# Reviewing a minibinder against a Paracoccaceae thioredoxin family protein

The binder covers a surface where a largely nonpolar stretch of loop and helix is bordered by charged side chains and exposed backbone. That surface belongs to a thioredoxin family protein from Paracoccaceae. All structures and binding effects described here are computed, not measured.

Target sequence: MLDTLLRRIPKAVTLGAAFGLLASLPALASDLTLWMFEQTGCAYCERWKAEVGDAYAITEEGRTAPLQMTNIRDGVPEGLTVVSMPVFTPTFILARNGQEIGRIEGYPGEDFFWGLLNQMLDRAAETGHQPASN

Starting binder, a helical protein of 86 residues: QSPERYLSDFRKFREIAKKEDPAQLLAIIRQMIELIYESPEALEALEREHEEFAEEIRAGGNPEEIKMADEAEELFEEYKEKRRRQ

Here is the predicted structure of the unmutated complex.
Amino acid sequence: MLDTLLRRIPKAVTLGAAFGLLASLPALASDLTLWMFEQTGCAYCERWKAEVGDAYAITEEGRTAPLQMTNIRDGVPEGLTVVSMPVFTPTFILARNGQEIGRIEGYPGEDFFWGLLNQMLDRAAETGHQPASN
Amino acid sequence: QSPERYLSDFRKFREIAKKEDPAQLLAIIRQMIELIYESPEALEALEREHEEFAEEIRAGGNPEEIKMADEAEELFEEYKEKRRRQ
């Protein structure tokens, strides 16, 4: 008589919960943003746009850290924490979950820009593997 | 990676630089050096291009720009020493 009570646990309930959690994970995958602080009349900003900007979104770097542009006169955008207020245009700030983890001040040219950005992305990948979060 | 591509970037930078804030120019030059200093060939090539730029700056006579050029020369020496210590 005691063994009949243990067979009443429905097994189907556990499968639905696991499936629902997995379906929501892809929406949280992107954690990097490249913030470009710029302004009207910025000659280096216009050169970056002509040499890099049009293609940025379709590069591996651009998919890893999508670009957001902001005017330096508007201050630091909501949701971004910086090490120091940008004072040059362009200034590029790499942020993970809204926290500055690196920057490029100015535009040194196309090959230097890609070299500097890839250095920052490589460091971000190393530190992002196991955050020391407490 | 090619020194020639970095030199092309620096030459384009020089063409705009005369209209920019000396502090911004120094920040740009520091980042260029930081990227490439572990290559003696690339660092020497960039330093030669900077020497030409510094001569143009000194000929212009602007004290803030001359100070920037002198500070950039100090950066080249700093990073040569940093490489030797590694």
């Amino acid at each position: 008589m005691l063994d009949t009570l243990l067979r009443r646990i429905p097994k189907a309930v556990t499968l639905g919960a696991a499936f629902g959690l997995l379906a929501s994970l892809p929406a949280l995958a992107s954690d990097l943003t490249l913030w470009m602080f710029e302004q009207t009349g910025c000659a280096y900003c216009e050169r970056w746009k002509a040499e890099v900007g049009d293609a940025y979104a379709i590069t591996e770097e651009g998919r890893t850290a999508p670009l957001q542009m902001t005017n330096i006169r508007d201050g630091v955008p909501e949701g971004l924490t910086v090490v120091s207020m940008p004072v040059f245009t362009p200034t590029f700030i790499l942020a993970r979950n809204g926290q500055e983890i690196g920057r490029i001040e100015g535009y040194p040219g196309e090959d230097f820009f890609w070299g500097l950005l890839n250095q920052m992305l490589d460091r971000a990948a190393e530190t992002g593997h196991q955050p020391a979060s407490n | 990676q090619s020194p020639e591509r970095y030199l092309s970037d620096f030459r384009k930078f020089r063409e705009i630089a005369k209209k920019e804030d000396p502090a911004q120019l120094l920040a740009i030059i520091r980042q260029m050096i930081e990227l490439i200093y572990e290559s003696p060939e690339a660092l020497e090539a960039l330093e030669r291009e900077h020497e030409e730029f510094a001569e143009e700056i000194r000929a212009g006579g602007n004290p803030e720009e001359i100070k920037m050029a002198d500070e950039a020369e100090e950066l080249f020496e700093e990073y040569k020493e940093k490489r030797r210590r590694q």

The target's loops contribute F88 to P90 and G106 to G109, with a strand from R103 to E105 alongside. One target helix presents D111, F112, G115, L116 and Q119, while Y44, R47 and E51 form a helical flank. The binder meets this site mainly with its first two helices. Swaps are always in the binder, and the partners they touch are the target's. Each candidate is compared with the current lead, initially the starting design.

## R5Y/Y6P/D9Y

In helix 1, R5 forms a salt bridge with target D111, and Y6 lies against D111 and F112. D9 hydrogen-bonds to the target backbone from E110 to F112.

This candidate is predicted to bind far worse. Both new tyrosines reach F112, but the salt bridge and backbone bonds disappear, and P6 only grazes D111. Aromatic contact probably cannot replace that polar anchoring, and proline may also distort the helix.

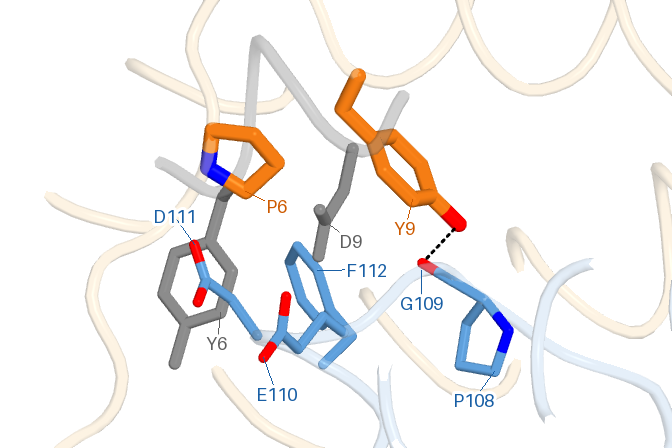
D9Y and Y6P beside target P108 to F112, with old side chains gray, new ones orange and target residues blue. Here and below, any dashes link polar atoms that lie close in one sampled model; the discussion ignores those that don't recur across predictions.

## K12N/L35S/A59S

K12 in helix 1 brushes target R47 and E51, while L35 in helix 2 rests on F112, G115 and L116. A59 in helix 3 has no lasting partner.

The design comes out far behind in the prediction. N12 skims R47 and S59 stays out of contact. S35 keeps L116 and makes a backbone hydrogen bond with Q119, but gives up F112 and G115. Although binder I36 now reaches F112, serine likely covers this nonpolar patch poorly.

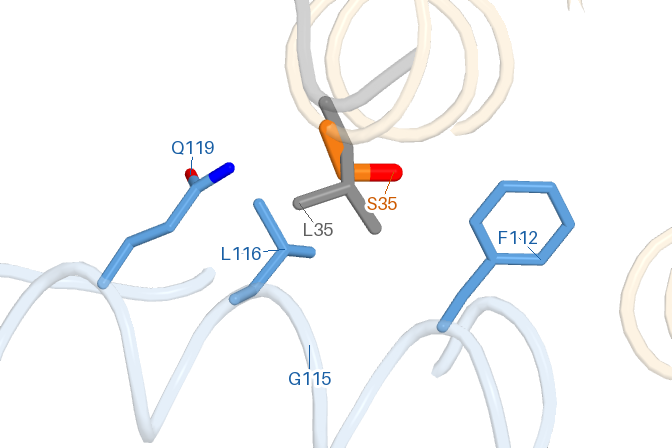
L35S with target F112, G115, L116 and Q119.

## P3R/Q24Y/L35T

P3 makes no regular contact. Q24 in helix 2 touches target F88 and hydrogen-bonds to the T89 backbone, and L35 covers the patch around F112.

By the model, binding is much less likely. R3 finds no partner, while Y24 adds Y44, G106 and a bond to the Y107 backbone. However, T35 loses F112 and G115, and the binder's R5 salt bridge and its I16 and E20 contacts with Y44 vanish. These losses may outweigh the tyrosine's gains.

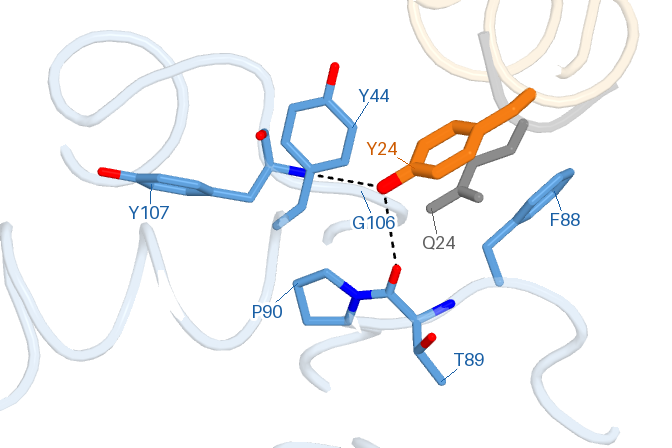
Q24Y among target Y44, F88, T89, G106 and Y107.

## P3I/R5K/A27R

P3 is off the interface, R5 pairs with target D111, and A27 in helix 2 sits against F88.

Together, the swaps are predicted to improve binding, and this candidate becomes the current lead. I3 has no partner, and K5 touches D111 without the salt bridge. R27 keeps F88 and gains a salt bridge with E105. Arginine plausibly suits an aromatic ring next to an acid, offering both a long stem and a positive tip, though its contribution is not isolated.

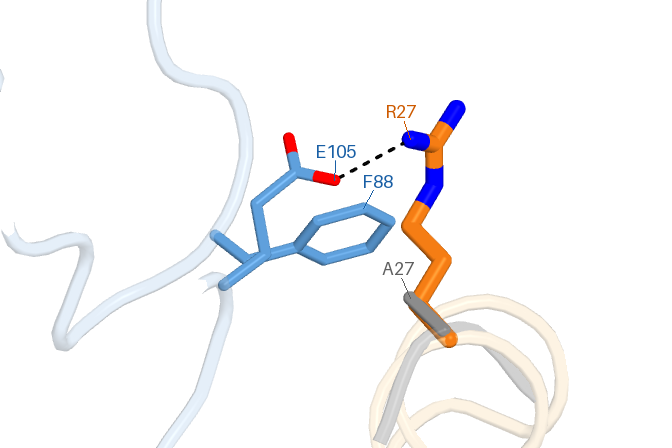
A27R with target F88 and E105.

## K5R/L25F/Q31R

K5 touches target D111, and L25 in helix 2 just reaches Y44. Q31, on the same helix, contacts E105 and L116 and hydrogen-bonds to the E105 backbone.

The combination is predicted to diminish binding sharply. R5 regains its salt bridge, and F25 has no stable contact. R31 keeps L116 but leaves E105 to bond with the R103 backbone. Glutamine may fit the strand edge better, or the bulky F25 may disturb the binder itself.

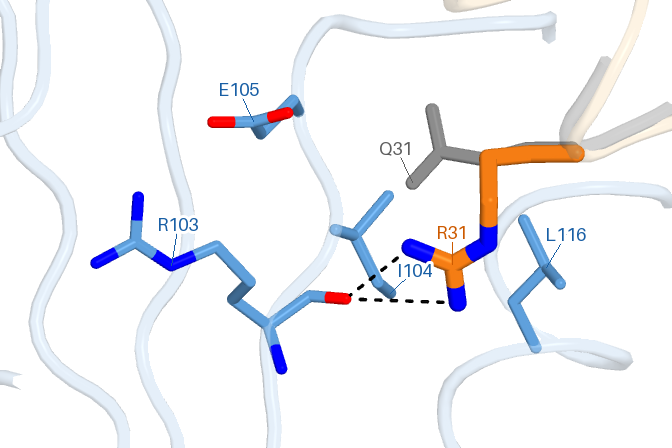
Q31R near target R103, I104, E105 and L116.

## A23M/M32L/L35I

All of these lie in helix 2. A23 touches target F88, M32 contacts P108 and F112, and L35 spans F112, G115, L116 and Q119.

Predicted binding is much worse. The model cannot place the binder reliably, so the new contacts are unknown. Every replacement is nonpolar, which suggests that shape matters here as well as hydrophobicity.

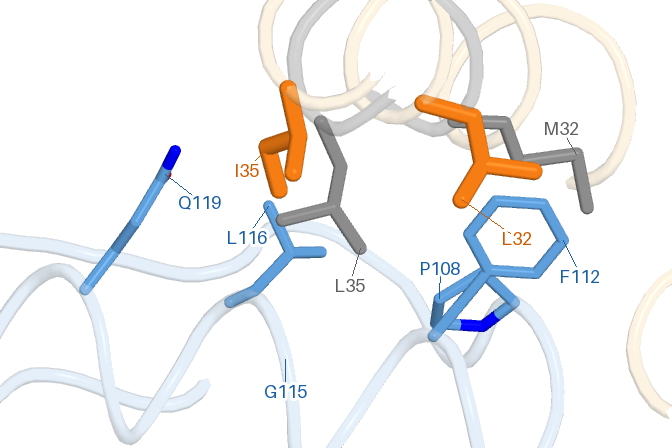
L35I and M32L laid onto the earlier pose, near target P108, F112, G115, L116 and Q119.

## L35S/P40E/D70E

L35 lies across the target helix from F112 to Q119. Neither P40 in helix 3 nor D70 in helix 4 holds a contact.

This set falls well behind in the prediction. The glutamates remain off the interface. S35 again keeps L116 and bonds with Q119 while binder I36 reaches F112. The same pattern with different accompanying swaps points toward the missing leucine as the cause.

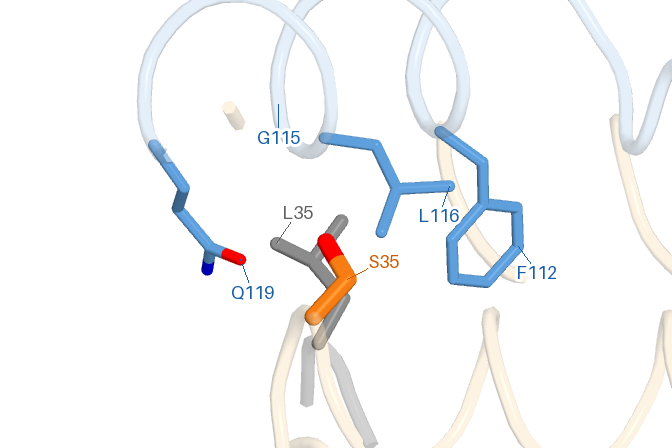
L35S against the target helix bearing F112, G115, L116 and Q119.

## D9S/Q24G/L35I

D9 and Q24 hydrogen-bond to the target backbone at E110 to F112 and at T89, respectively. L35 supplies nonpolar contact around F112.

The model finds this candidate far less likely to bind, and no dependable pose emerges. Shortening both polar side chains could remove anchors on separate helices, and glycine also tends to destabilize a helix.

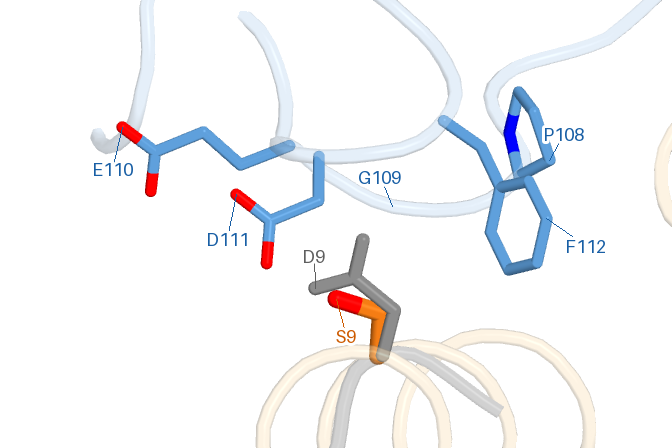
D9S beside target P108 to F112.

## Y6E/L35V/L46F

Y6 contacts target D111 and F112. L35 also touches F112, as does L46 from helix 3.

These swaps are predicted to impair binding. V35 and F46 retain F112, but E6 brings a negative charge near D111 and the binder shifts. D9 loses its bonds to the E110 and D111 backbone and pairs with R47 instead. Charge repulsion may drive the move, while valine's preserved nonpolar contact may limit the damage.

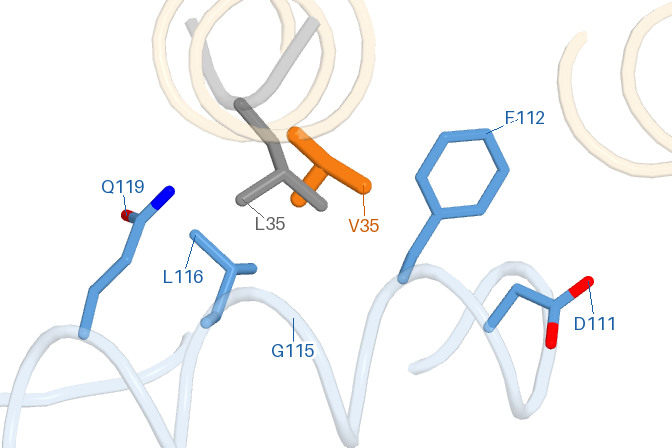
L35V with target D111, F112, G115, L116 and Q119.

## D9S/F13V/R27E

D9 holds the target backbone at E110 to F112, F13 in helix 1 leans on Y44, and R27 pairs with E105.

The prediction puts this candidate far behind the current lead. S9 touches F112 without the backbone bonds, V13 trades Y44 for P108, and E27 faces E105 with a like charge. Any of these could plausibly weaken the interface.

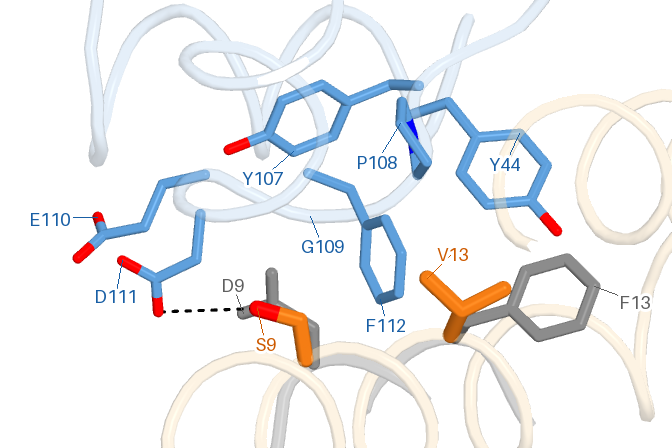
D9S and F13V with target Y44 and Y107 to F112.

## I16L/I28Y/M32W

I16 in helix 1 touches target Y44 and R47. In helix 2, I28 fits against Y44, G106 and P108, next to M32 on P108 and F112.

A steep drop in binding is predicted, and the binder's placement becomes uncertain. Large aromatic rings may crowd the target loop around P108, where the aliphatic side chains already sit close.

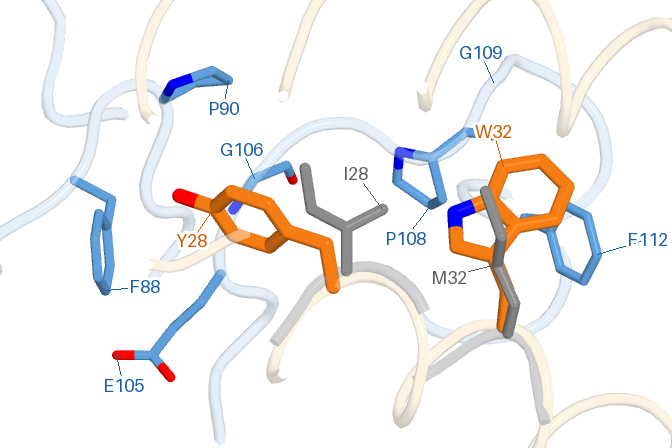
I28Y and M32W laid onto the earlier pose, near target F88, G106, P108 and F112.

## D9E/M32L/L35A

D9 bonds to the backbone at the start of the target's F112 helix, while M32 and L35 both contact F112 itself.

This design is predicted to bind much worse. The pose shifts, and E9 keeps the D111 and F112 bonds but loses the one to E110. L32 lets go of P108, and A35 only brushes L116 and Q119. Thinner nonpolar coverage is a likely contributor.

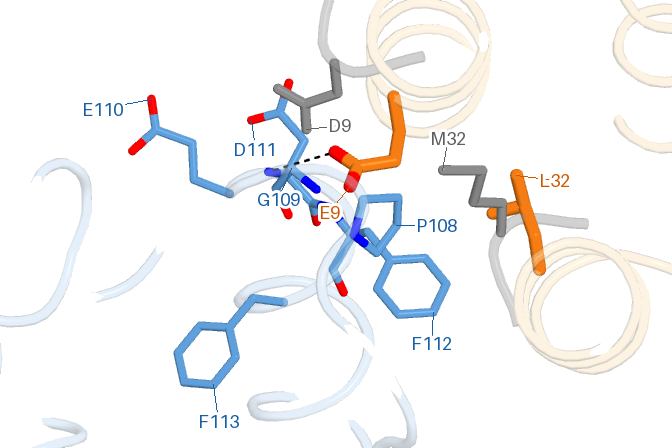
D9E and M32L near target P108 to F113.

## K12S/I28A/M32E

K12 makes a backbone hydrogen bond with target R47. I28 and M32 flank P108.

Binding becomes far less likely by the model, which settles on no trustworthy arrangement. Alanine could leave a gap against the loop, and glutamate would bring a charge onto the nonpolar surface of P108 and F112.

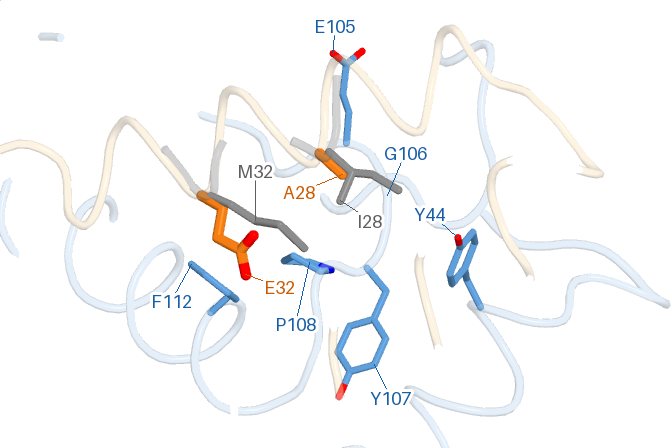
I28A and M32E laid onto the earlier pose, near target Y44, G106, P108 and F112.

## F13I/I28R/L35I

F13 and I28 both contact target Y44, with I28 also meeting G106 and P108. L35 rests on F112 and L116.

The candidate trails by a wide margin in the prediction and has no well-defined pose. Burying arginine at 28 may be costly. Isoleucine at 35 again accompanies an uncertain placement, though it is never tested alone.

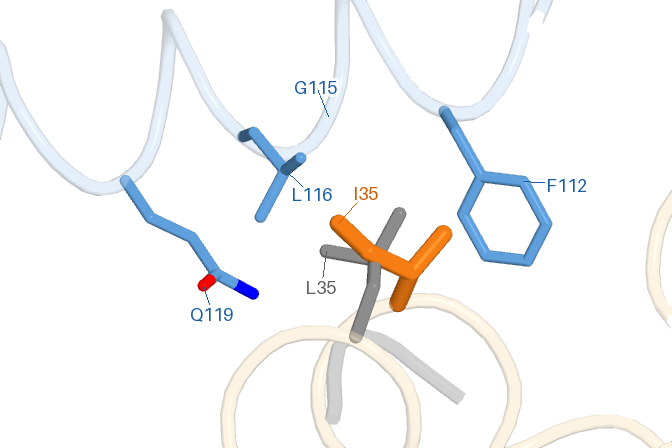
L35I beside target F112, G115, L116 and Q119.

## L25P/E38L/P40E

L25 makes only glancing contact with target Y44. E38, in a loop, and P40 have no consistent partners.

The swaps are predicted to impair binding severely, leaving the pose unresolved. The old contacts offer little explanation, but proline could disrupt helix 2, which carries much of the interface.

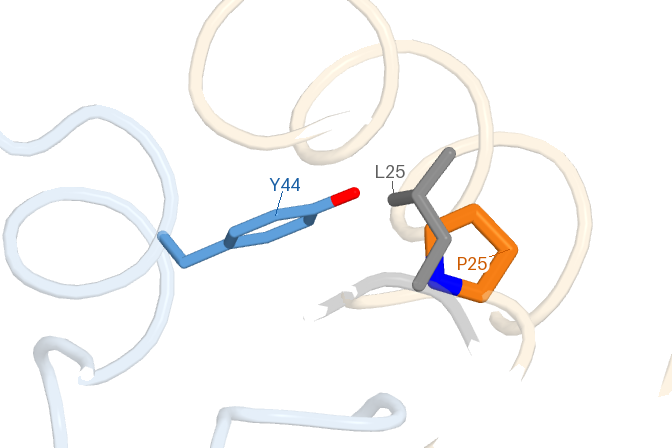
L25P laid onto the earlier pose, near target Y44.

## S8E/L25A/H50F

S8 in helix 1 and H50 in helix 3 have no regular target contact, and L25 grazes Y44.

This combination is predicted to boost binding greatly and becomes the current lead. None of the new side chains holds a target contact. Elsewhere, K12 exchanges its backbone bond with R47 for close contact there and a salt bridge with E51, while D9 gains a backbone bond with R47. The swaps may stabilize the binder or reposition helix 1, but the contacts do not reveal which swap matters.

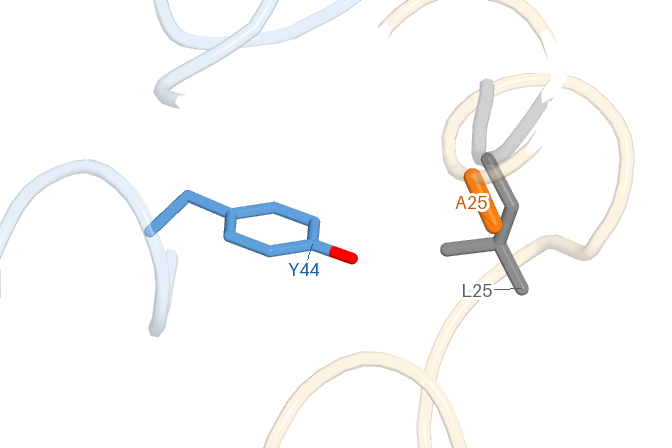
L25A with target Y44.

## D9E/K12S/I16S

Along helix 1, D9 bonds to the target backbone at E110 to F112, K12 pairs with E51, and I16 lies against Y44 and R47.

The candidate comes out far behind in the prediction. E9 preserves those backbone bonds but loses R47, and S12 forfeits the salt bridge. S16 hydrogen-bonds to Y44 but leaves R47, and binder F13 also loses Y44. The small serines probably leave this flank poorly covered.

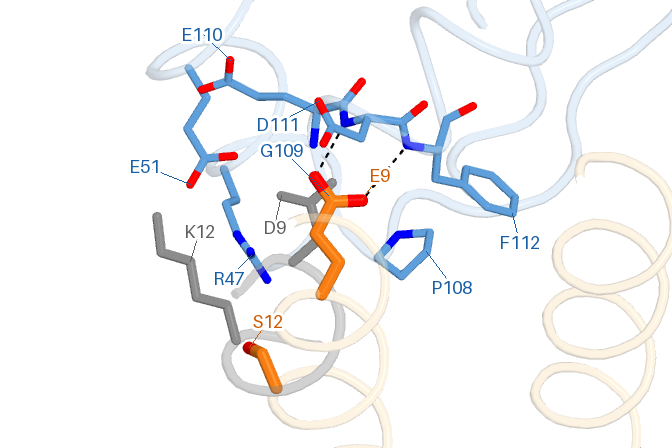
D9E and K12S with target R47, E51 and P108 to F112.

## What this target asks of a binder

The best design carries P3I/R5K/A27R and S8E/L25A/H50F. It is predicted to bind far better than the start, with a confidently modelled interface.

Final sequence: QSIEKYLEDFRKFREIAKKEDPAQALRIIRQMIELIYESPEALEALEREFEEFAEEIRAGGNPEEIKMADEAEELFEEYKEKRRRQ

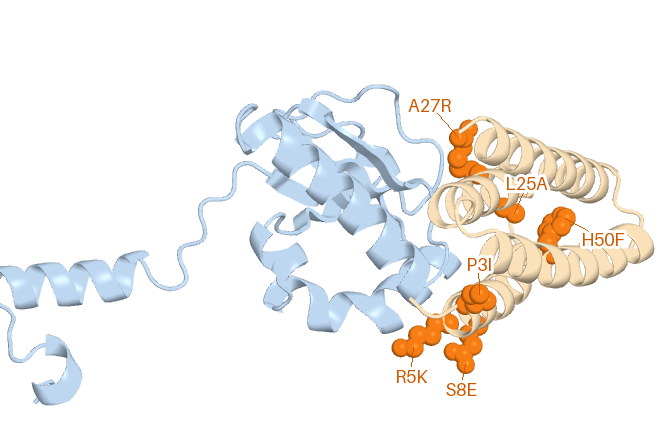
The final complex, with the target pale blue, the binder pale orange and side chains changed from the start as orange spheres.

Because the swaps come in groups, preferences at single positions are inferences. The predictions favor a nonpolar center on binder helix 2, with I28 against the target's G106 to P108 loop, M32 across P108 and F112, and L35 on F112, G115 and L116. On helix 1, they favor aromatic Y6 beside target F112, and F13 and I16 against Y44.

Around that center, the favored polar residues match specific partners. Binder D9 accepts backbone hydrogen bonds at the start of the F112 helix, despite the nearby charge of D111. Q24 and Q31 bond to the backbone of T89 and E105, while positive K12 and R27 pair with E51 and E105. Alanine is favored over phenylalanine or proline at 25, and the accompanying E8 and F50 are worth keeping although they hold no target contact.

The predictions argue against charged, very small or bulky residues in the center, and even conservative replacements for L35, M32 or D9 appear only in losing candidates. They also disfavor new acids facing target D111 or E105, and proline or glycine within the binding helices.